Antibody Fv substitutions against a Filimonas Cro/C1-type HTH domain

An arginine on a loop, directly after a glutamate, stood out at this site, where both antibody chains met it in the starting model. The target was a Cro/C1-type HTH DNA-binding domain-containing protein from Filimonas, possibly just one domain of it. All structures and changes in binding here were predicted, and none was measured.

Target sequence: MSAGKAKADRGGRNRQKLSYLKAEFEAERITSWNQVFAFYAVSTIAVDLGIHFHTFQKKVKNNRLFTLDELIRFAENINVDHRIIISFATDQVGVKRKEL

Starting Fv: VH: DVQLVESGGGLVQPGGSLRLSCTVSGISLSLQGMTWVRQAPGKGLEYIGYINRVGIAYYADSVKGRFTISKDTSKNTVYLQMNSLRAEDTAVYYCARILGTPDDIDLWGQGTLVTVSS VL: DIQMTQSPSTLSASVGDRVTITCQSSQNVHLGRYLSWYQQKPGKAPKLLIYWASNLQSGVPSRFSGSGSGTEFTLTISSLQPDDFATYYCAGVYIGPFITFGQGTKLEIK

Predicted structure:
Amino acid sequence: MSAGKAKADRGGRNRQKLSYLKAEFEAERITSWNQVFAFYAVSTIAVDLGIHFHTFQKKVKNNRLFTLDELIRFAENINVDHRIIISFATDQVGVKRKEL
Amino acid sequence: DVQLVESGGGLVQPGGSLRLSCTVSGISLSLQGMTWVRQAPGKGLEYIGYINRVGIAYYADSVKGRFTISKDTSKNTVYLQMNSLRAEDTAVYYCARILGTPDDIDLWGQGTLVTVSS
Amino acid sequence: DIQMTQSPSTLSASVGDRVTITCQSSQNVHLGRYLSWYQQKPGKAPKLLIYWASNLQSGVPSRFSGSGSGTEFTLTISSLQPDDFATYYCAGVYIGPFITFGQGTKLEIK
Repeated sequence: MSAGKAKADRGGRNRQKLSYLKAEFEAERITSWNQVFAFYAVSTIAVDLGIHFHTFQKKVKNNRLFTLDELIRFAENINVDHRIIISFATDQVGVKRKEL
Repeated sequence: DVQLVESGGGLVQPGGSLRLSCTVSGISLSLQGMTWVRQAPGKGLEYIGYINRVGIAYYADSVKGRFTISKDTSKNTVYLQMNSLRAEDTAVYYCARILGTPDDIDLWGQGTLVTVSS
Repeated sequence: DIQMTQSPSTLSASVGDRVTITCQSSQNVHLGRYLSWYQQKPGKAPKLLIYWASNLQSGVPSRFSGSGSGTEFTLTISSLQPDDFATYYCAGVYIGPFITFGQGTKLEIK
């Protein structure tokens, strides 16, 4: 029965899974990109960000390579505050801001 | 040695407002999520809200729209602003630390009593 | 939204007894294991005993243990001590940053 129901997003996006990913980021339970991929497929993220798949994989291995624009657009795609995503990305690279 | 100290509780009339403070020592709030949990006299524990390390707050339905959680990292303090208070808000209010994943509350303050009564 | 139901509500027991308290959630807790147990004595803040269903918090006596997954969980005290008379709460997570507490189980001296 498809009349009156929301359509699945094109490109393999699952709106329910993205809603769960949003909630997990907001609870600070996402600590690795592999956890993200359980909700939002690698290839779909790359398409949504306008990044070639191979290039995206390089950035996942070294989050220093992400531009601020890419991180902000990722946050917008899953409807979370960009500060959460920026914090997540800096955690992946082990940035140690020793502000003593 | 991490310590959490609540203050600001007291007697307030229905419809009134009160601001609770939770001063944190031993760790920076820029690295911590913090939660508020309350307990009405003789009753069980009720989770009322959470503020993450970047300052985004989330609320239980029972207090949404009336309570605001915020923090001031320069003072290492979390606040609970309570507006439009009702008799059922009478409780001991605890601030507490959530440590990593899973969402475990491993450290609690001593609590501060809020009494909402005519 | 998740509901946590503890049983029994009150339990009378003697020092040395083996005590079991159960917690049942209306839906699977997050990852089947995001469930914690807390001990609270009158006039005191709660104290974390068990996290991730079965992991003992640092400094908690080994007579405490937790088990279960999904929707049904158990806290066991293998040999009750005088210090163990208190109220016990389970707390579970379903989605997002929200924690839901059970209603509590009061453990009283017989």

Numbering runs sequentially along each chain, without an antibody scheme. Each variant was built on the running best and compared with it.

1. Heavy-chain Val54 to Tyr ranked worse. This CDR-H2 valine had rested against the target's Arg83, on a helix. The variant gave no reliable bound model, so crowding by the bigger ring was only a possible explanation.

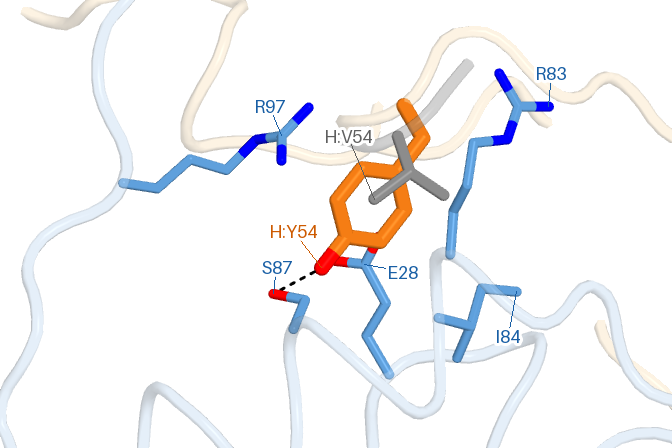
Heavy-chain Val54 to Tyr near target Arg83 and Ile84, with the old side chain gray, the new one orange and target residues blue. These views use one predicted model apiece and draw its polar contacts as dashes; some don't hold up in repeat predictions, and the text doesn't count them.

2. Heavy-chain Val54 to Arg with Tyr58 to Asn was predicted to diminish binding. The valine had touched target Arg83, and the CDR-H2 tyrosine had lain against target Glu26. Placing one arginine beside another may have been unfavorable, but the docking was uncertain and neither substitution was tested alone.

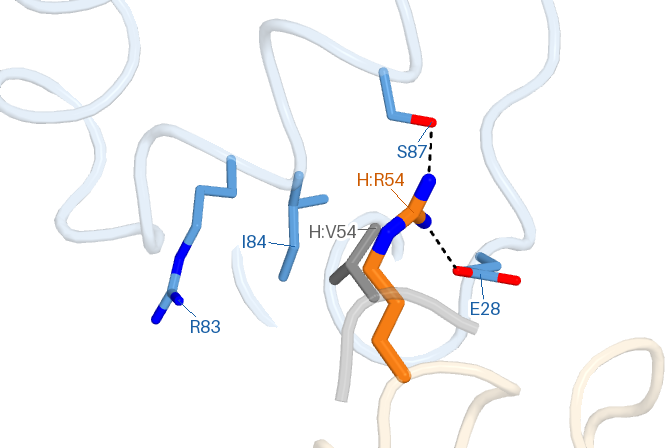
Heavy-chain Val54 to Arg near target Arg83, Ile84 and Ser87.

3. Heavy-chain Tyr50 to Leu was expected to be a weaker binder. The tyrosine, in CDR-H2, had hydrogen-bonded to the target's loop residue Glu28. Leucine has no side-chain donor, which plausibly explained the drop, although its placement remained unresolved.

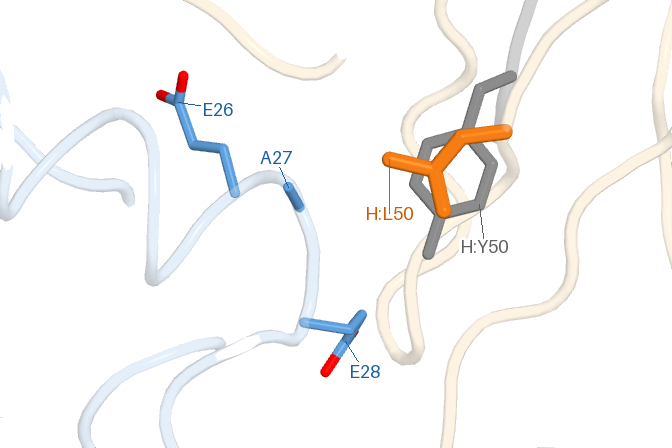
Heavy-chain Tyr50 to Leu beside target Glu26, Ala27 and Glu28.

4. Heavy-chain Val54 to Ser, combined with light-chain Tyr34 to Leu, Tyr94 to Phe and Gly96 to Arg, ranked lower. Besides changing the valine next to target Arg83, this altered partners of target Arg29: Tyr34 in CDR-L1 had leaned on it, and the Gly96 backbone in CDR-L3 had hydrogen-bonded to it. Tyr94 had made no lasting contact. No dependable complex emerged to separate the effects.

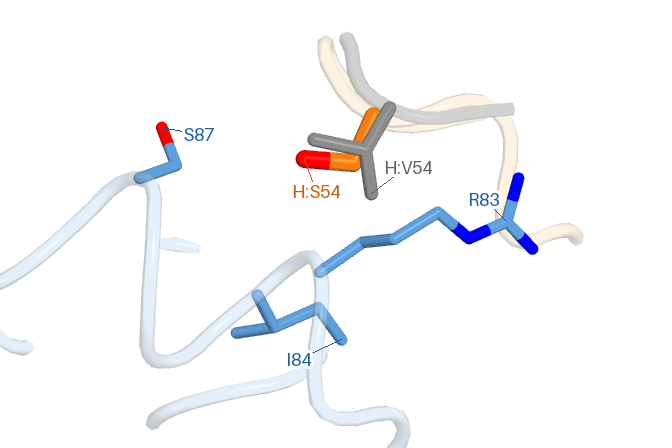
Heavy-chain Val54 to Ser, overlaid on the earlier pose near target Arg83, Ile84 and Ser87.

5. Heavy-chain Arg53 to Lys ranked about the same and was not kept. This CDR-H2 arginine had formed salt bridges with target Glu28 and Asp91 and a hydrogen bond with Ser87. Lysine kept the Asp91 bridge, plus the packing and backbone hydrogen bond to Glu28, but lost the rest and sat near the target's positive Arg97. Heavy-chain Val54 also left target Arg83. A long, positive side chain apparently sufficed.

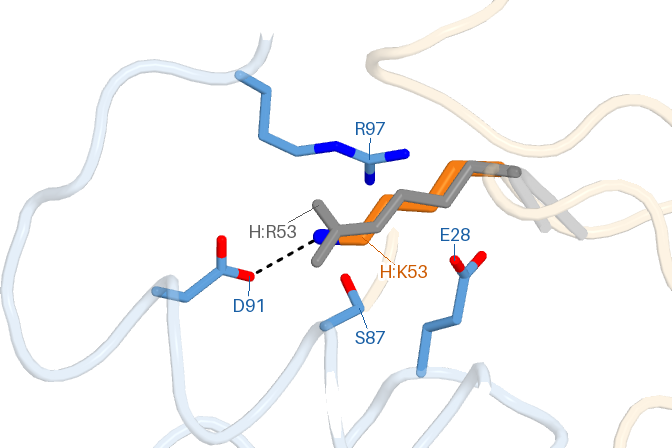
Heavy-chain Arg53 to Lys among target Glu28, Ser87, Asp91 and Arg97.

6. Heavy-chain Asn52 to Thr was predicted to boost binding and became the running best. Both side chains sat against target Glu28, but neighboring heavy-chain Val54 now reached target Ile84 too. The branched threonine may have settled CDR-H2 closer to that hydrophobic spot.

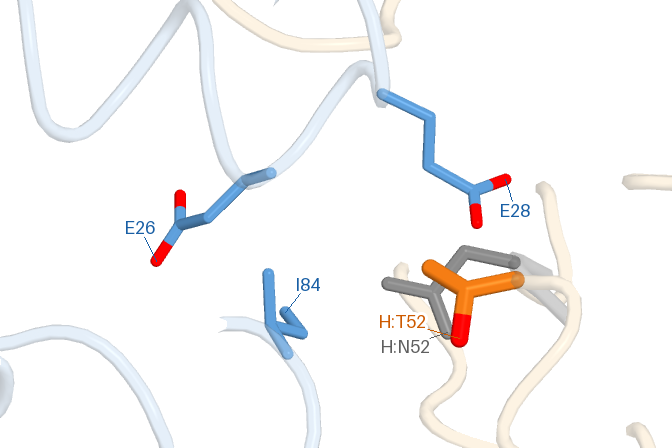
Heavy-chain Asn52 to Thr near target Glu26, Glu28 and Ile84.

7. Heavy-chain Tyr50 to Ser, Val54 to Thr and Tyr58 to Trp, with light-chain Tyr34 to Lys, ranked far worse. The original residues had engaged target Glu28, Arg83 and Ile84, Glu26, and Arg29, respectively. Serine was probably too short to reach Glu28, and lysine might have been repelled by Arg29, but no trustworthy structure confirmed either idea.

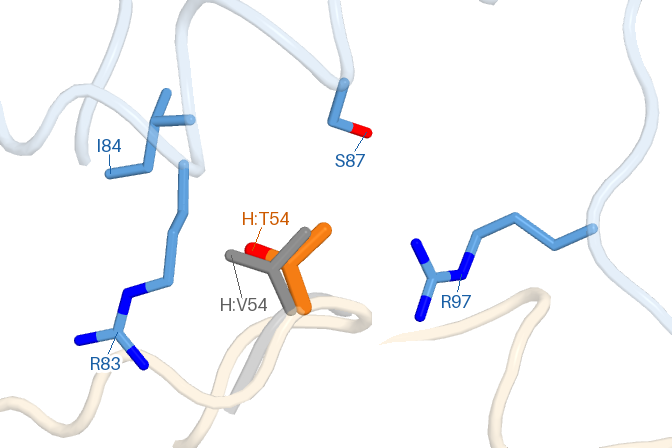
Heavy-chain Val54 to Thr, superimposed on the earlier pose near target Arg83 and Ile84.

8. Heavy-chain Tyr50 to Lys, Arg53 to Leu and Val54 to Ala together were expected to make a much weaker binder. The new arrangement could not be modelled with confidence. Leucine could not have supplied the salt bridges to target Glu28 and Asp91, while alanine offered less surface to target Arg83 and Ile84. The tyrosine that bonded to Glu28 was gone too, so the loss may have been shared.

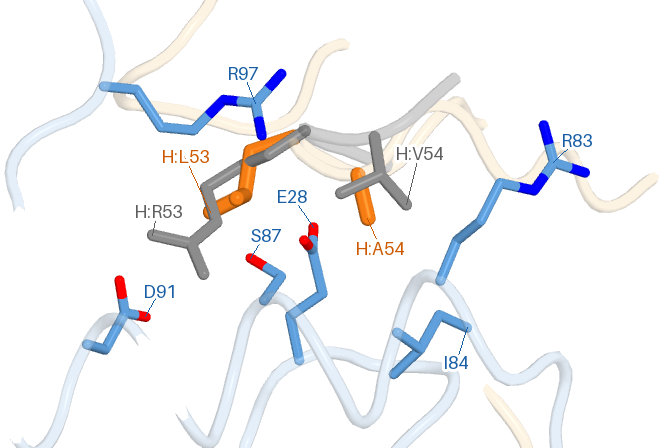
Heavy-chain Arg53 to Leu and Val54 to Ala, laid onto the earlier pose near target Glu28, Arg83, Ile84 and Asp91.

9. Heavy-chain Asp103 to Gln ranked higher and was carried forward. In CDR-H3, a salt bridge with target Arg29 became a hydrogen bond, and light-chain His30 gained its own hydrogen bond to that arginine. The longer, neutral amide may have let Arg29 sit better between the chains, and it should cost less to bury than a carboxylate.

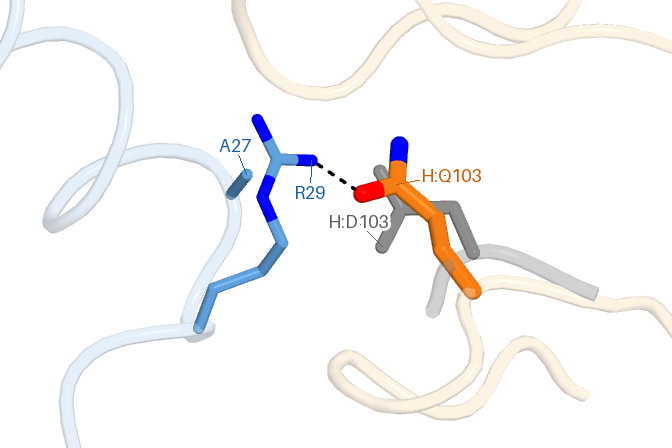
Heavy-chain Asp103 to Gln beside target Ala27 and Arg29.

10. Heavy-chain Ile56 to Trp, Gly100 to Gln and Thr101 to Trp were predicted to diminish binding greatly. Ile56 in CDR-H2 had nestled against target Asp81 and Ile84. In CDR-H3, Gly100 had grazed target Ala27, Glu28 and Arg29, and Thr101 had just brushed Arg29. Every replacement added bulk, suggesting crowding, though the binding geometry was undetermined.

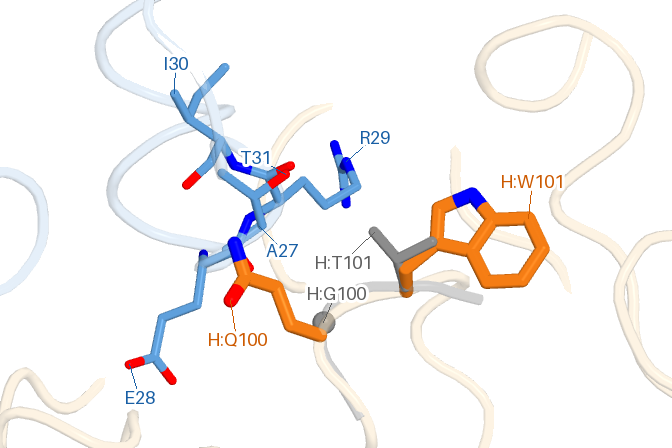
Heavy-chain Gly100 to Gln and Thr101 to Trp, overlaid on the earlier pose near target Ala27, Glu28 and Arg29.

11. Light-chain Tyr94 to Phe left predicted binding essentially unchanged and was set aside. Either residue only skimmed target Arg29, so the hydroxyl seemed dispensable, even though light-chain His30 lost its hydrogen bond to that arginine.

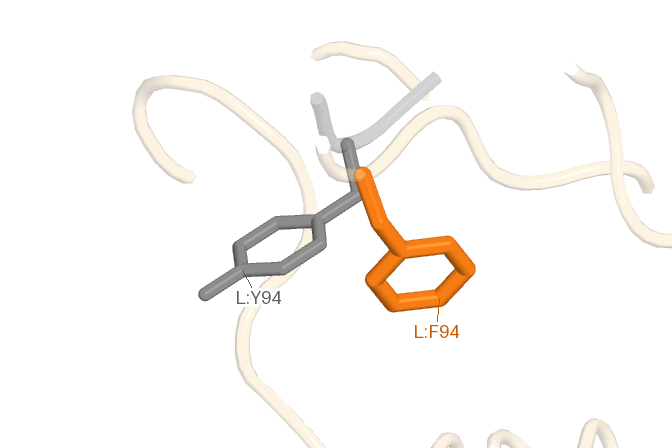
Light-chain Tyr94 to Phe, with no target residue near enough to draw.

12. Heavy-chain Ile56 to Val with light-chain Arg33 to Asn ranked better, and both were kept. Valine preserved the packing against target Asp81 and Ile84, while CDR-L1 position 33 made no persistent contact before or after. Light-chain Pro97 picked up target Glu26, but Gly96 lost its backbone bond to target Arg29. These contacts did not clearly explain the gain.

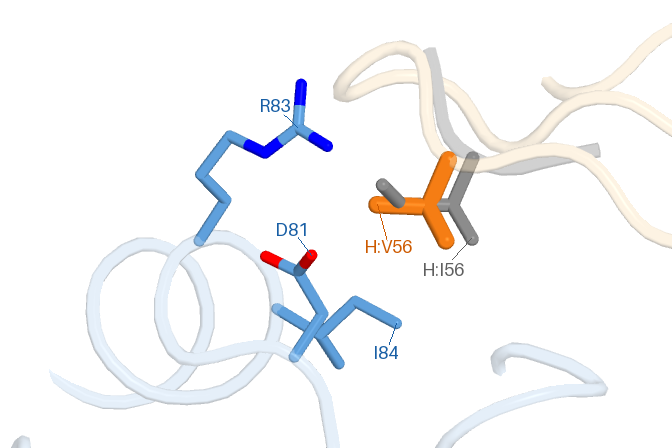
Heavy-chain Ile56 to Val near target Asp81, Arg83 and Ile84.

13. Heavy-chain Tyr58 to Lys and Ile105 to Leu, with light-chain Ile95 to Trp, gave what was expected to be a stronger binder, the new running best. Lys58 still lay against target Glu26 and added a salt bridge to it, despite the target's nearby Lys22. In CDR-L3, isoleucine had covered target Tyr20 and Ala23, whereas tryptophan spanned Tyr20, Glu24 and Phe39. Position 105 stayed out of contact. Heavy-chain Tyr50 gained packing on target Ala27 and Glu28, while light-chain His30 lost its bond to Arg29 and Pro97 left Glu26. Charge pairing and broader aromatic contact were both plausible contributors.

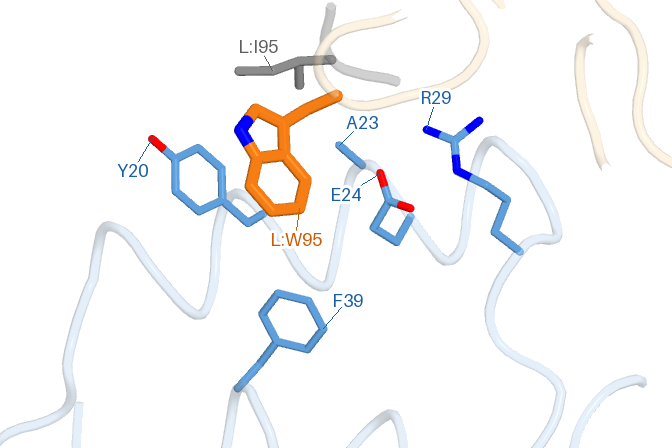
Light-chain Ile95 to Trp among target Tyr20, Ala23, Glu24 and Phe39.

14. Heavy-chain Ile98 to Thr, Leu99 to Ala and Pro102 to Thr, plus light-chain Val93 to Arg, ranked higher and were all retained. None of the new CDR-H3 residues touched the target consistently, and Arg93 brought a like charge near target Arg29. However, heavy-chain Gln103 now packed against Arg29 and hydrogen-bonded to the target's Ala27 backbone. The light-chain Tyr94 backbone also bonded to Arg29, while His30 lost packing on target Glu24. The benefit was probably indirect, through reshaped loops.

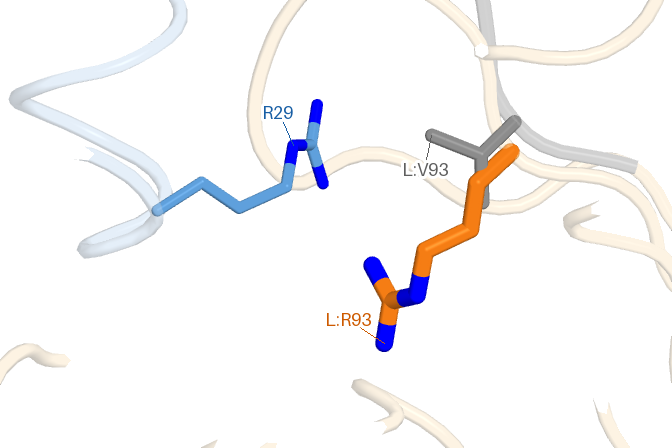
Light-chain Val93 to Arg beside target Arg29.

15. Heavy-chain Arg53 to Phe, Val56 to Arg and Gln103 to Tyr, with light-chain Trp95 to Leu, ranked far lower. This replaced the charged partner of target Glu28 and Asp91, the small residue against Asp81 and Ile84, the amide bonded to Ala27 and Arg29, and the ring over Tyr20 and Phe39. Without a credible pose, the loss could not be apportioned.

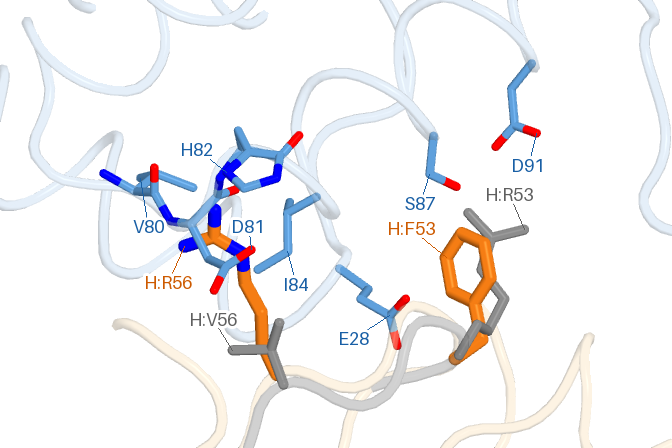
Heavy-chain Arg53 to Phe and Val56 to Arg, superimposed on the earlier pose near target Glu28, Asp81, Ile84 and Asp91.

The best design overall was variant 14, which ranked far better than the start and had a confidently predicted interface. It combined the substitutions from variants 6, 9, 12, 13 and 14.

Final Fv: VH: DVQLVESGGGLVQPGGSLRLSCTVSGISLSLQGMTWVRQAPGKGLEYIGYITRVGVAKYADSVKGRFTISKDTSKNTVYLQMNSLRAEDTAVYYCARTAGTTQDLDLWGQGTLVTVSS VL: DIQMTQSPSTLSASVGDRVTITCQSSQNVHLGNYLSWYQQKPGKAPKLLIYWASNLQSGVPSRFSGSGSGTEFTLTISSLQPDDFATYYCAGRYWGPFITFGQGTKLEIK

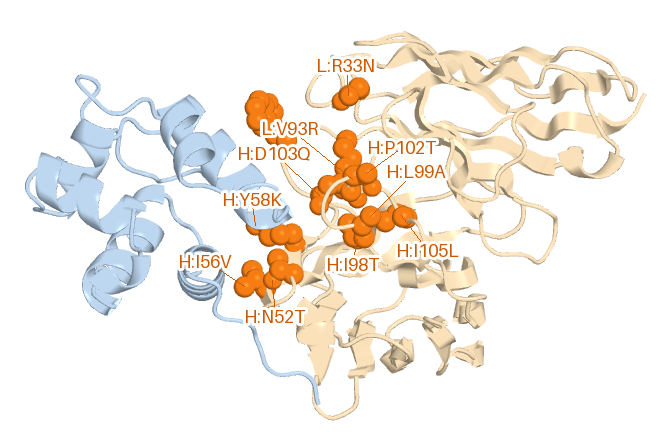
The final complex, with the target pale blue, the binder pale orange and side chains differing from the start as orange spheres.

The predictions favored a binder wrapped around target Glu28 and Arg29. On the heavy chain, Glu28 was best served by Tyr50, Thr52 and a positive residue at 53 that also reached target Asp91. For Arg29, neutral heavy-chain Gln103 was preferred to aspartate, alongside light-chain His30, Tyr34 and CDR-L3 backbone hydrogen bonds.

At the flanks, the models favored compact valines at heavy-chain 54 and 56 against target Ile84 and its neighbors. Heavy-chain Lys58 facing target Glu26, and light-chain Trp95 over target Tyr20 and Phe39, also fitted, though they were only tested together. The clearest things to avoid were leucine at heavy-chain 50 and tyrosine at 54. Removing the charge at heavy-chain 53, or adding bulk at 56, 100 and 101, also looked unfavorable, but only on the evidence of combined substitutions.